# Nanobody design review: ACB domain-containing protein

The target is an ACB domain-containing protein from Agaricales.

Target sequence: MRPFSSREFYIPRQSSSAIMSEAKFNKAVEIIQSLPKDGPVKPSQEDQLFFYARYKQATIGDVNTTRPGMLDFTGKAKWDAWASVKGTSKEDAYKQYVERLIEILKAAGDEASKKHIEEIEAA

Starting nanobody, numbered sequentially: QVQLVESGGGLVQAGGSLRLSCAASGRSVSDYNMGWFRQAPGKEREFVAAIIAIDGGTYYADSVKGRFTISRDNAKNTVYLQMNSLKPEDTAVYYCAALENQDKLFEESNIDYWGQGTQVTVSS

A model of the two together, with the target as the first chain:
């Protein structure tokens, strides 16, 4: 009798939830980058920092740079937003990013936004 | 594309207060990093205070921290500088400034739009 191959069970364990979260996250990033400046979807100042922070946390992890110095005020705000999510897991950052975008798209309610929601859900 | 008009300057005794206003037209103040610079006679224009677009954060030159407060009223499309505990050293022309490219440092050479300036004179 062969004891077993532990490797077979490890391989299937790659979390399908994590893969699906990443795919939806990548789609959400693509959608945000493609939003027309003159369109009905205009993320607030708070939303922009929310997305930036989760993007950095998801792609890099915890804040790993020094806070920007004199007169780089936008950089300080971005750094502070990233620092505020220190300790958030990659998976949670993916989810938070996607959920906030869907919330914004639902509030806009236009046909392009409805299509974007479908694209995220199918990803 | 934005026009900036300062008001509220004048003569005040040391220890007094003034509030400067910067009324904007054309575009929303919330689209810009907004702020104030000042220029005393014979000196270069220097940074005083800023309020940034992305989160409304405020920043001050060391010489005015604790005495000046910058604020923004998006409904009135106006930026304010509340100046308390004024000193003769605060005597200057005060300029409203708007920086469109938020990735740039908030320094004189990067500023895209300036107001005409308003004189503040603090007497001893």
């Amino acid at each position: 009798m062969r004891p077993f191959s532990s490797r077979e069970f490890y391989i299937p364990r790659q979390s399908s939830s994590a893969i699906m979260s990443e795919a939806k996250f990548n789609k959400a990033v693509e959608i945000i980058q493609s939003l027309p400046k003159d369109g009905p979807v205009k993320p607030s100042q708070e939303d922009q920092l929310f997305f930036y922070a989760r993007y950095k946390q998801a792609t890099i992890g915890d804040v790993n740079t020094t806070r920007p110095g004199m007169l780089d005020f936008t950089g300080k705000a971005k750094w502070d937003a990233w620092a505020s999510v220190k300790g958030t897991s990659k998976e949670d950052a993916y989810k938070q990013y996607v959920e906030r975008l869907i919330e914004i798209l639902k509030a806009a309610g236009d046909e392009a936004s409805k299509k974007h929601i479908e694209e995220i859900e199918a990803a | 594309q934005v026009q900036l008009v300062e008001s509220g300057g004048g003569l005040v005794q040391a220890g007094g207060s003034l509030r400067l206003s910067c009324a904007a037209s054309g575009r929303s103040v919330s689209d810009y990093n907004m702020g104030w610079f000042r220029q005393a006679p014979g000196k270069e224009r220097e940074f005083v205070a800023a309020i940034i677009a992305i989160d409304g954060g405020t920043y001050y030159a060391d010489s005015v921290k604790g005495r000046f407060t910058i604020s923004r009223d998006n409904a009135k499309n106006t930026v304010y500088l509340q100046m308390n505990s004024l000193k003769p050293e605060d005597t200057a022309v005060y300029y409203c400034a708007a920086l469109e490219n938020q990735d740039k440092l908030f320094e004189e050479s990067n500023i895209d739009y300036w107001g005409q300036g308003t004189q503040v004179t603090v007497s001893s």

However plausible, the structures and binding effects described here are computed, not measured.

## CDR loops around target Q45, F73 and T74

Trial 1 mutates the binder from I to V at position 52, D to N at 55, Q to S at 102 and K to G at 104. With these in place, binding is expected to fall far below that of the reference, the best design so far and here the starting one. In the reference, binder I52 rests against target F73, and binder Q102 packs against target T74 and forms a backbone hydrogen bond to it. Binder D55 only grazes the target, and binder K104 makes no lasting contact. The variant has no reliable bound structure, so the loss cannot be traced to one mutation.

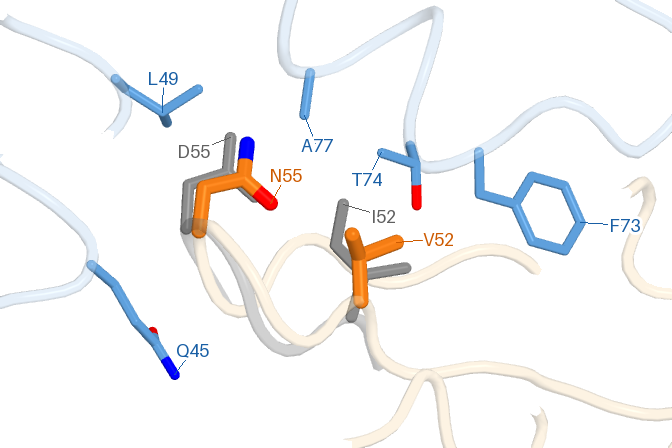
I to V at position 52 and D to N at 55, with old side chains gray, new ones orange, and target Q45, L49, F73, T74 and A77 blue. The close-ups each come from a single predicted structure, whose polar contacts are dashed; the description keeps to bonds found in a majority of the models.

Trial 2 tries D to N at position 55, Y to R at 59, L to S at 105 and F to L at 106; modelled binding drops sharply. Beforehand, binder Y59 lies against target F73 and K76, while binder L105 and F106 cover target L71, D72 and F73. The new contacts are uncertain, but losing two aromatic rings and a leucine may leave this largely nonpolar patch poorly covered.

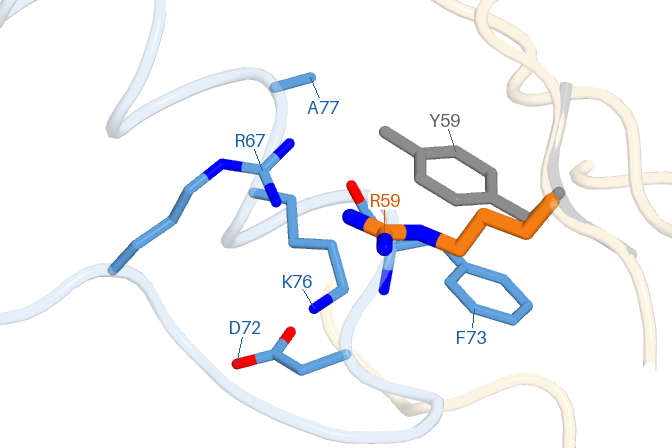
Y to R at position 59, overlaid on the earlier design's pose, with target R67, D72, F73, K76 and A77.

Trial 3 combines S to Q at position 30, A to V at 50, I to V at 52 and G to N at 56, which seems to leave predicted binding about level. Binder Q30 keeps the backbone hydrogen bond to target Q45, a bond that needs no particular side chain, and both valines still meet target F73. Binder D55 gains packing against target A77, while binder F47 loses its contact with target L71. The starting design remains the reference.

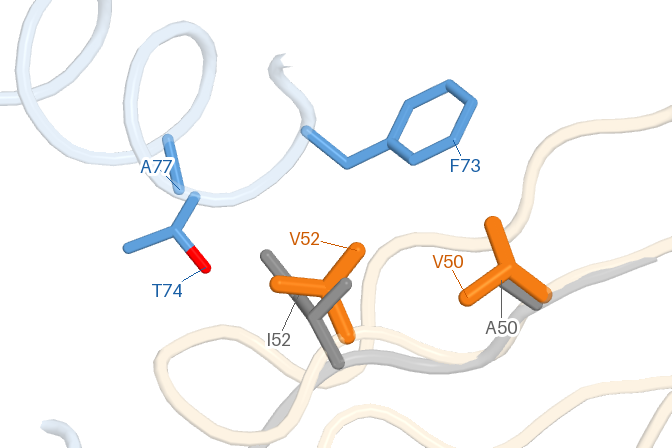
I to V at position 52 and A to V at 50, with target F73, T74 and A77.

After trial 4's S to Q at position 30, I to V at 52, Q to V at 102 and F to L at 106, the nanobody is predicted to bind far more loosely. It cannot be placed reliably on the target. The first two mutations are tolerated in trial 3, so suspicion falls on the loss of binder Q102 beside target T74, or of binder F106 against target F73.

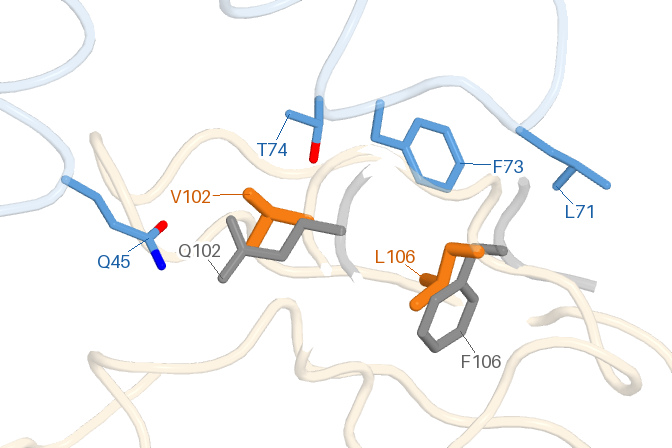
F to L at position 106 and Q to V at 102, with target Q45, L71, F73 and T74.

In trial 5, D to N at position 55, G to S at 56, Y to P at 59 and Q to T at 102 are together predicted to strengthen binding. Binder S56, which brings a small hydroxyl group, hydrogen-bonds to target Q45 where glycine only brushes it. Binder P59 keeps tyrosine's contact with target F73 but not with target K76. Binder T102 retains the backbone bond to target T74 without the packing, and binder N55 stays peripheral. The added hydrogen bond may help, but this trial isolates none of the mutations. All four carry forward into the new reference.

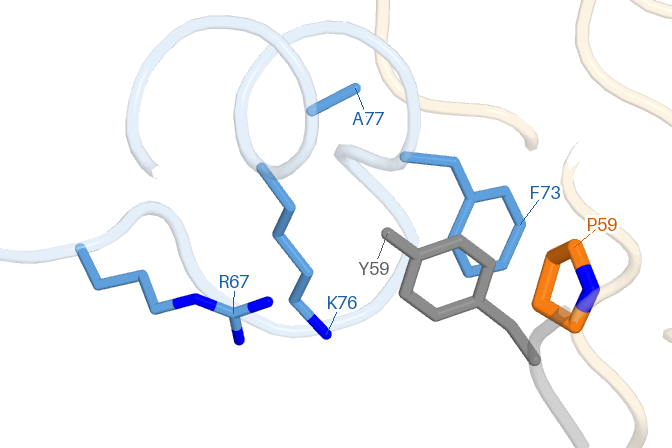
Y to P at position 59, with target R67, F73, K76 and A77.

Once trial 6 adds A to Q at position 53, binding is expected to increase over the reference. Binder Q53 makes the same backbone hydrogen bond to target Q45 as alanine, while binder T102 gains packing against target T74. The benefit may therefore be indirect, through a small change in how the loops sit. This variant becomes the reference.

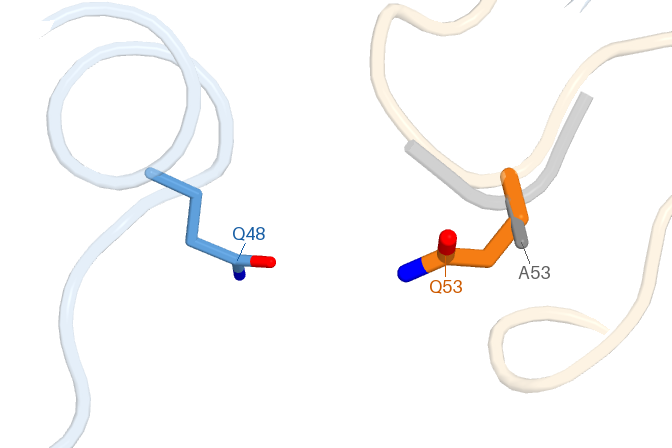
A to Q at position 53, with target Q48.

## CDR3 and CDR2 against target L71 to K78

Trial 7 tries N to S at position 55, P to F at 59, L to F at 105 and F to P at 106; computed binding falls steeply. In the reference, binder F106 packs against target F73 and shares a backbone-to-backbone hydrogen bond with target L71. Proline lacks both an aromatic ring and a backbone NH, so it could disturb either contact. With four mutations and no dependable structure, that remains conjecture.

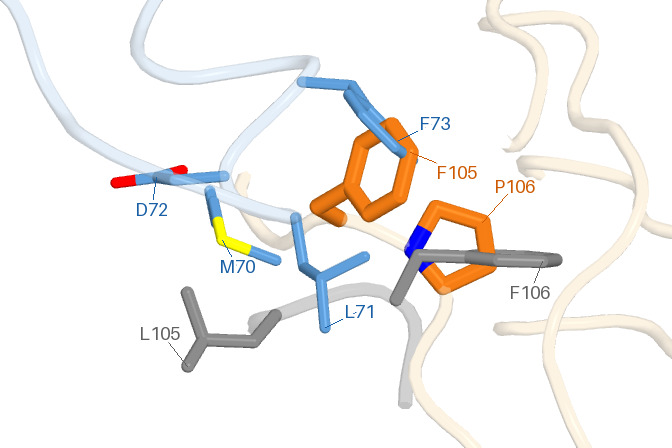
L to F at position 105 and F to P at 106, overlaid on the earlier design's pose, with target M70, L71, D72 and F73.

Trial 8's mutation, P to M at position 59, seems to hurt predicted binding badly. Methionine still reaches target F73, but binder T102 loses its packing against target T74. Nonpolar contact alone appears insufficient here, and proline's compact, rigid ring may help seat the binder.

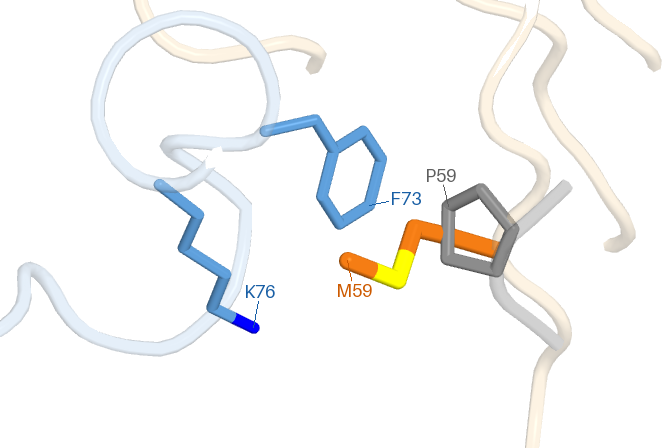
P to M at position 59, with target F73 and K76.

After trial 9's A to R at position 50, I to V at 52, D to E at 103 and F to R at 106, predicted binding is much looser. No trustworthy complex emerges. Two long, charged arginines replace side chains that lie against target F73, probably a poor fit for that nonpolar cluster. The longer glutamate might also upset the salt bridge between binder D103 and target K78.

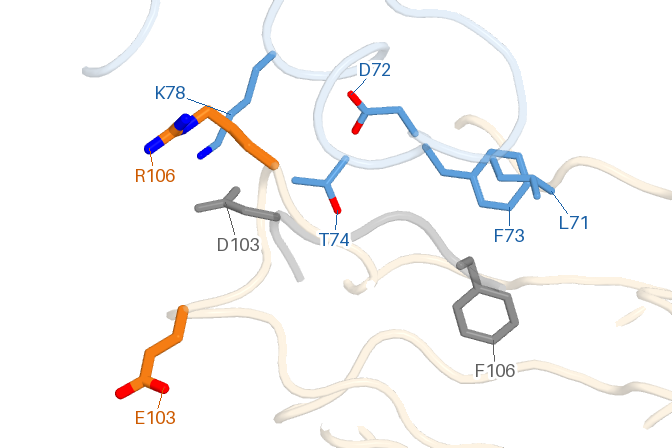
D to E at position 103 and F to R at 106, overlaid on the earlier design's pose, with target L71, D72, F73, T74 and K78.

In trial 10, F to H at position 106 is predicted to weaken binding greatly. Phenylalanine's contacts with target L71 and F73 give way to an uncertain placement of the whole binder. Histidine is aromatic but smaller and more polar, which suggests that this site needs a hydrophobic surface as well as a ring.

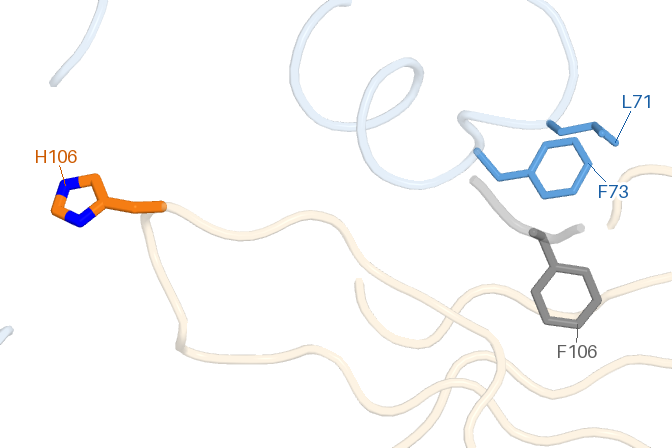
F to H at position 106, overlaid on the earlier design's pose, with target L71 and F73.

With trial 11's P to Y at position 59, binding is expected to decrease steeply from the reference. The restored tyrosine touches target F73, yet binder T102 again loses its packing against target T74. Because this reverses just one mutation from trial 5, it shows that the predictions depend on proline, at least in the present background.

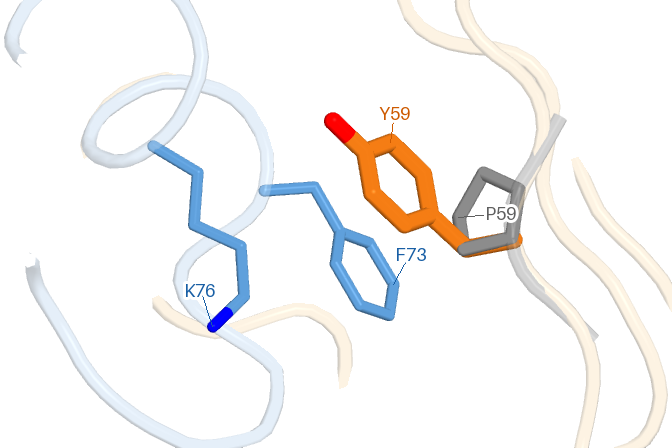
P to Y at position 59, with target F73 and K76.

Trial 12 tries L to H at position 105; modelled binding drops, though less severely. Histidine packs against target L71 and D72 just as leucine does, so the contacts do not explain the decline. A polar ring may simply suit the target's leucine less well.

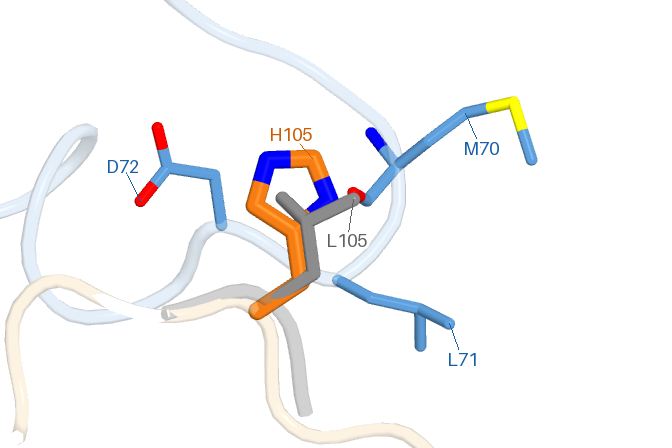
L to H at position 105, with target M70, L71 and D72.

Trial 13 brings N to Q at position 33, P to T at 59, L to F at 105 and F to Y at 106, a set that seems very damaging to predicted binding. In the reference, binder N33 hydrogen-bonds to target T74, and the other three cover target L71 to F73. The variant's placement is unresolved. A longer amide, the missing proline or bulkier CDR3 side chains could each contribute.

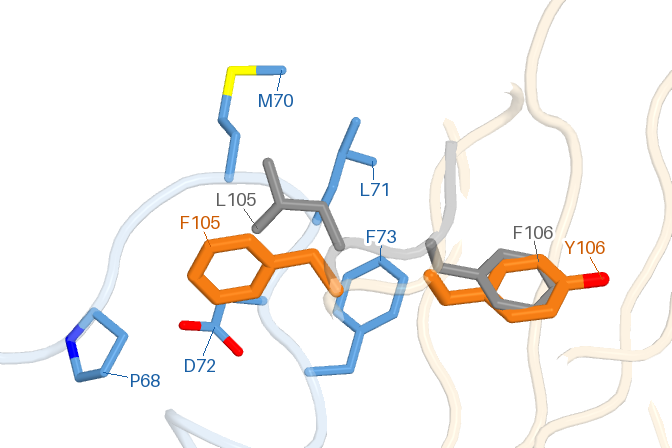
L to F at position 105 and F to Y at 106, overlaid on the earlier design's pose, with target P68, M70, L71, D72 and F73.

After P to L at position 59 in trial 14, the nanobody is expected to bind far more weakly. Proline rests against target F73, whereas the leucine variant finds no convincing position. Since leucine is also nonpolar, shape or backbone restraint again seems the likelier requirement.

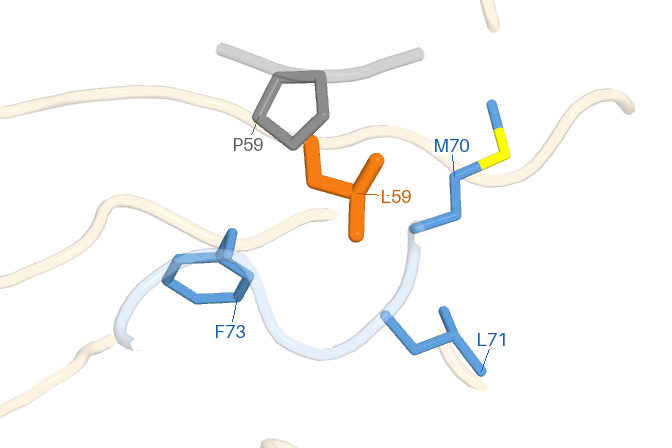
P to L at position 59, with target M70, L71 and F73.

## The CDR2 tip beside the target helices

In trial 15, N to L at position 55 is predicted to weaken binding severely. Binder N55 only skims target Q45, L49 and A77, and the variant gives no reliable complex, so direct contacts explain little. Asparagine may support a turn that leucine disfavors.

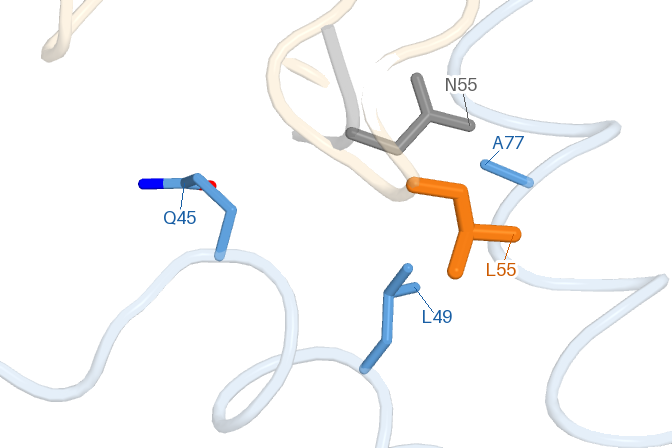
N to L at position 55, with target Q45, L49 and A77.

## The interface as a whole

The best design comes from trial 6. It carries A to Q at position 53, D to N at 55, G to S at 56, Y to P at 59 and Q to T at 102. Its predicted binding is far better than the starting design's, with moderate confidence in the interface.

Final sequence: QVQLVESGGGLVQAGGSLRLSCAASGRSVSDYNMGWFRQAPGKEREFVAAIIQINSGTPYADSVKGRFTISRDNAKNTVYLQMNSLKPEDTAVYYCAALENTDKLFEESNIDYWGQGTQVTVSS

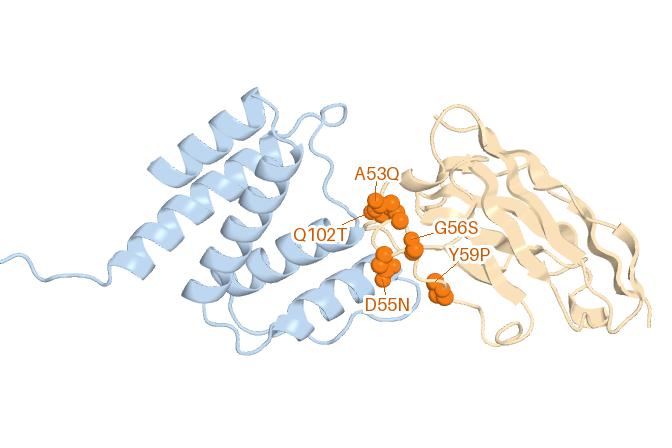
The final complex, with the target pale blue, the binder pale orange and side chains that differ from the start as orange spheres.

The predictions favor a nonpolar cluster around target F73, built from binder F47, A50, I52, P59 and F106, with binder L105 against target L71 and D72. Polar contacts surround it: binder N33 and T102 hydrogen-bond to target T74, binder Q53 and S56 to target Q45, and binder D103 pairs with target K78. Binder I54 adds packing against target L49 and K78.

Single mutations support glutamine at binder position 53, asparagine at 55, proline at 59, leucine at 105 and phenylalanine at 106. The other positions are not tested alone, although valines at 50 and 52 appear tolerated in one combination. The predictions argue against larger side chains at 59, histidine at 105 and leucine at 55, and every variant that replaces binder F106 fares far worse.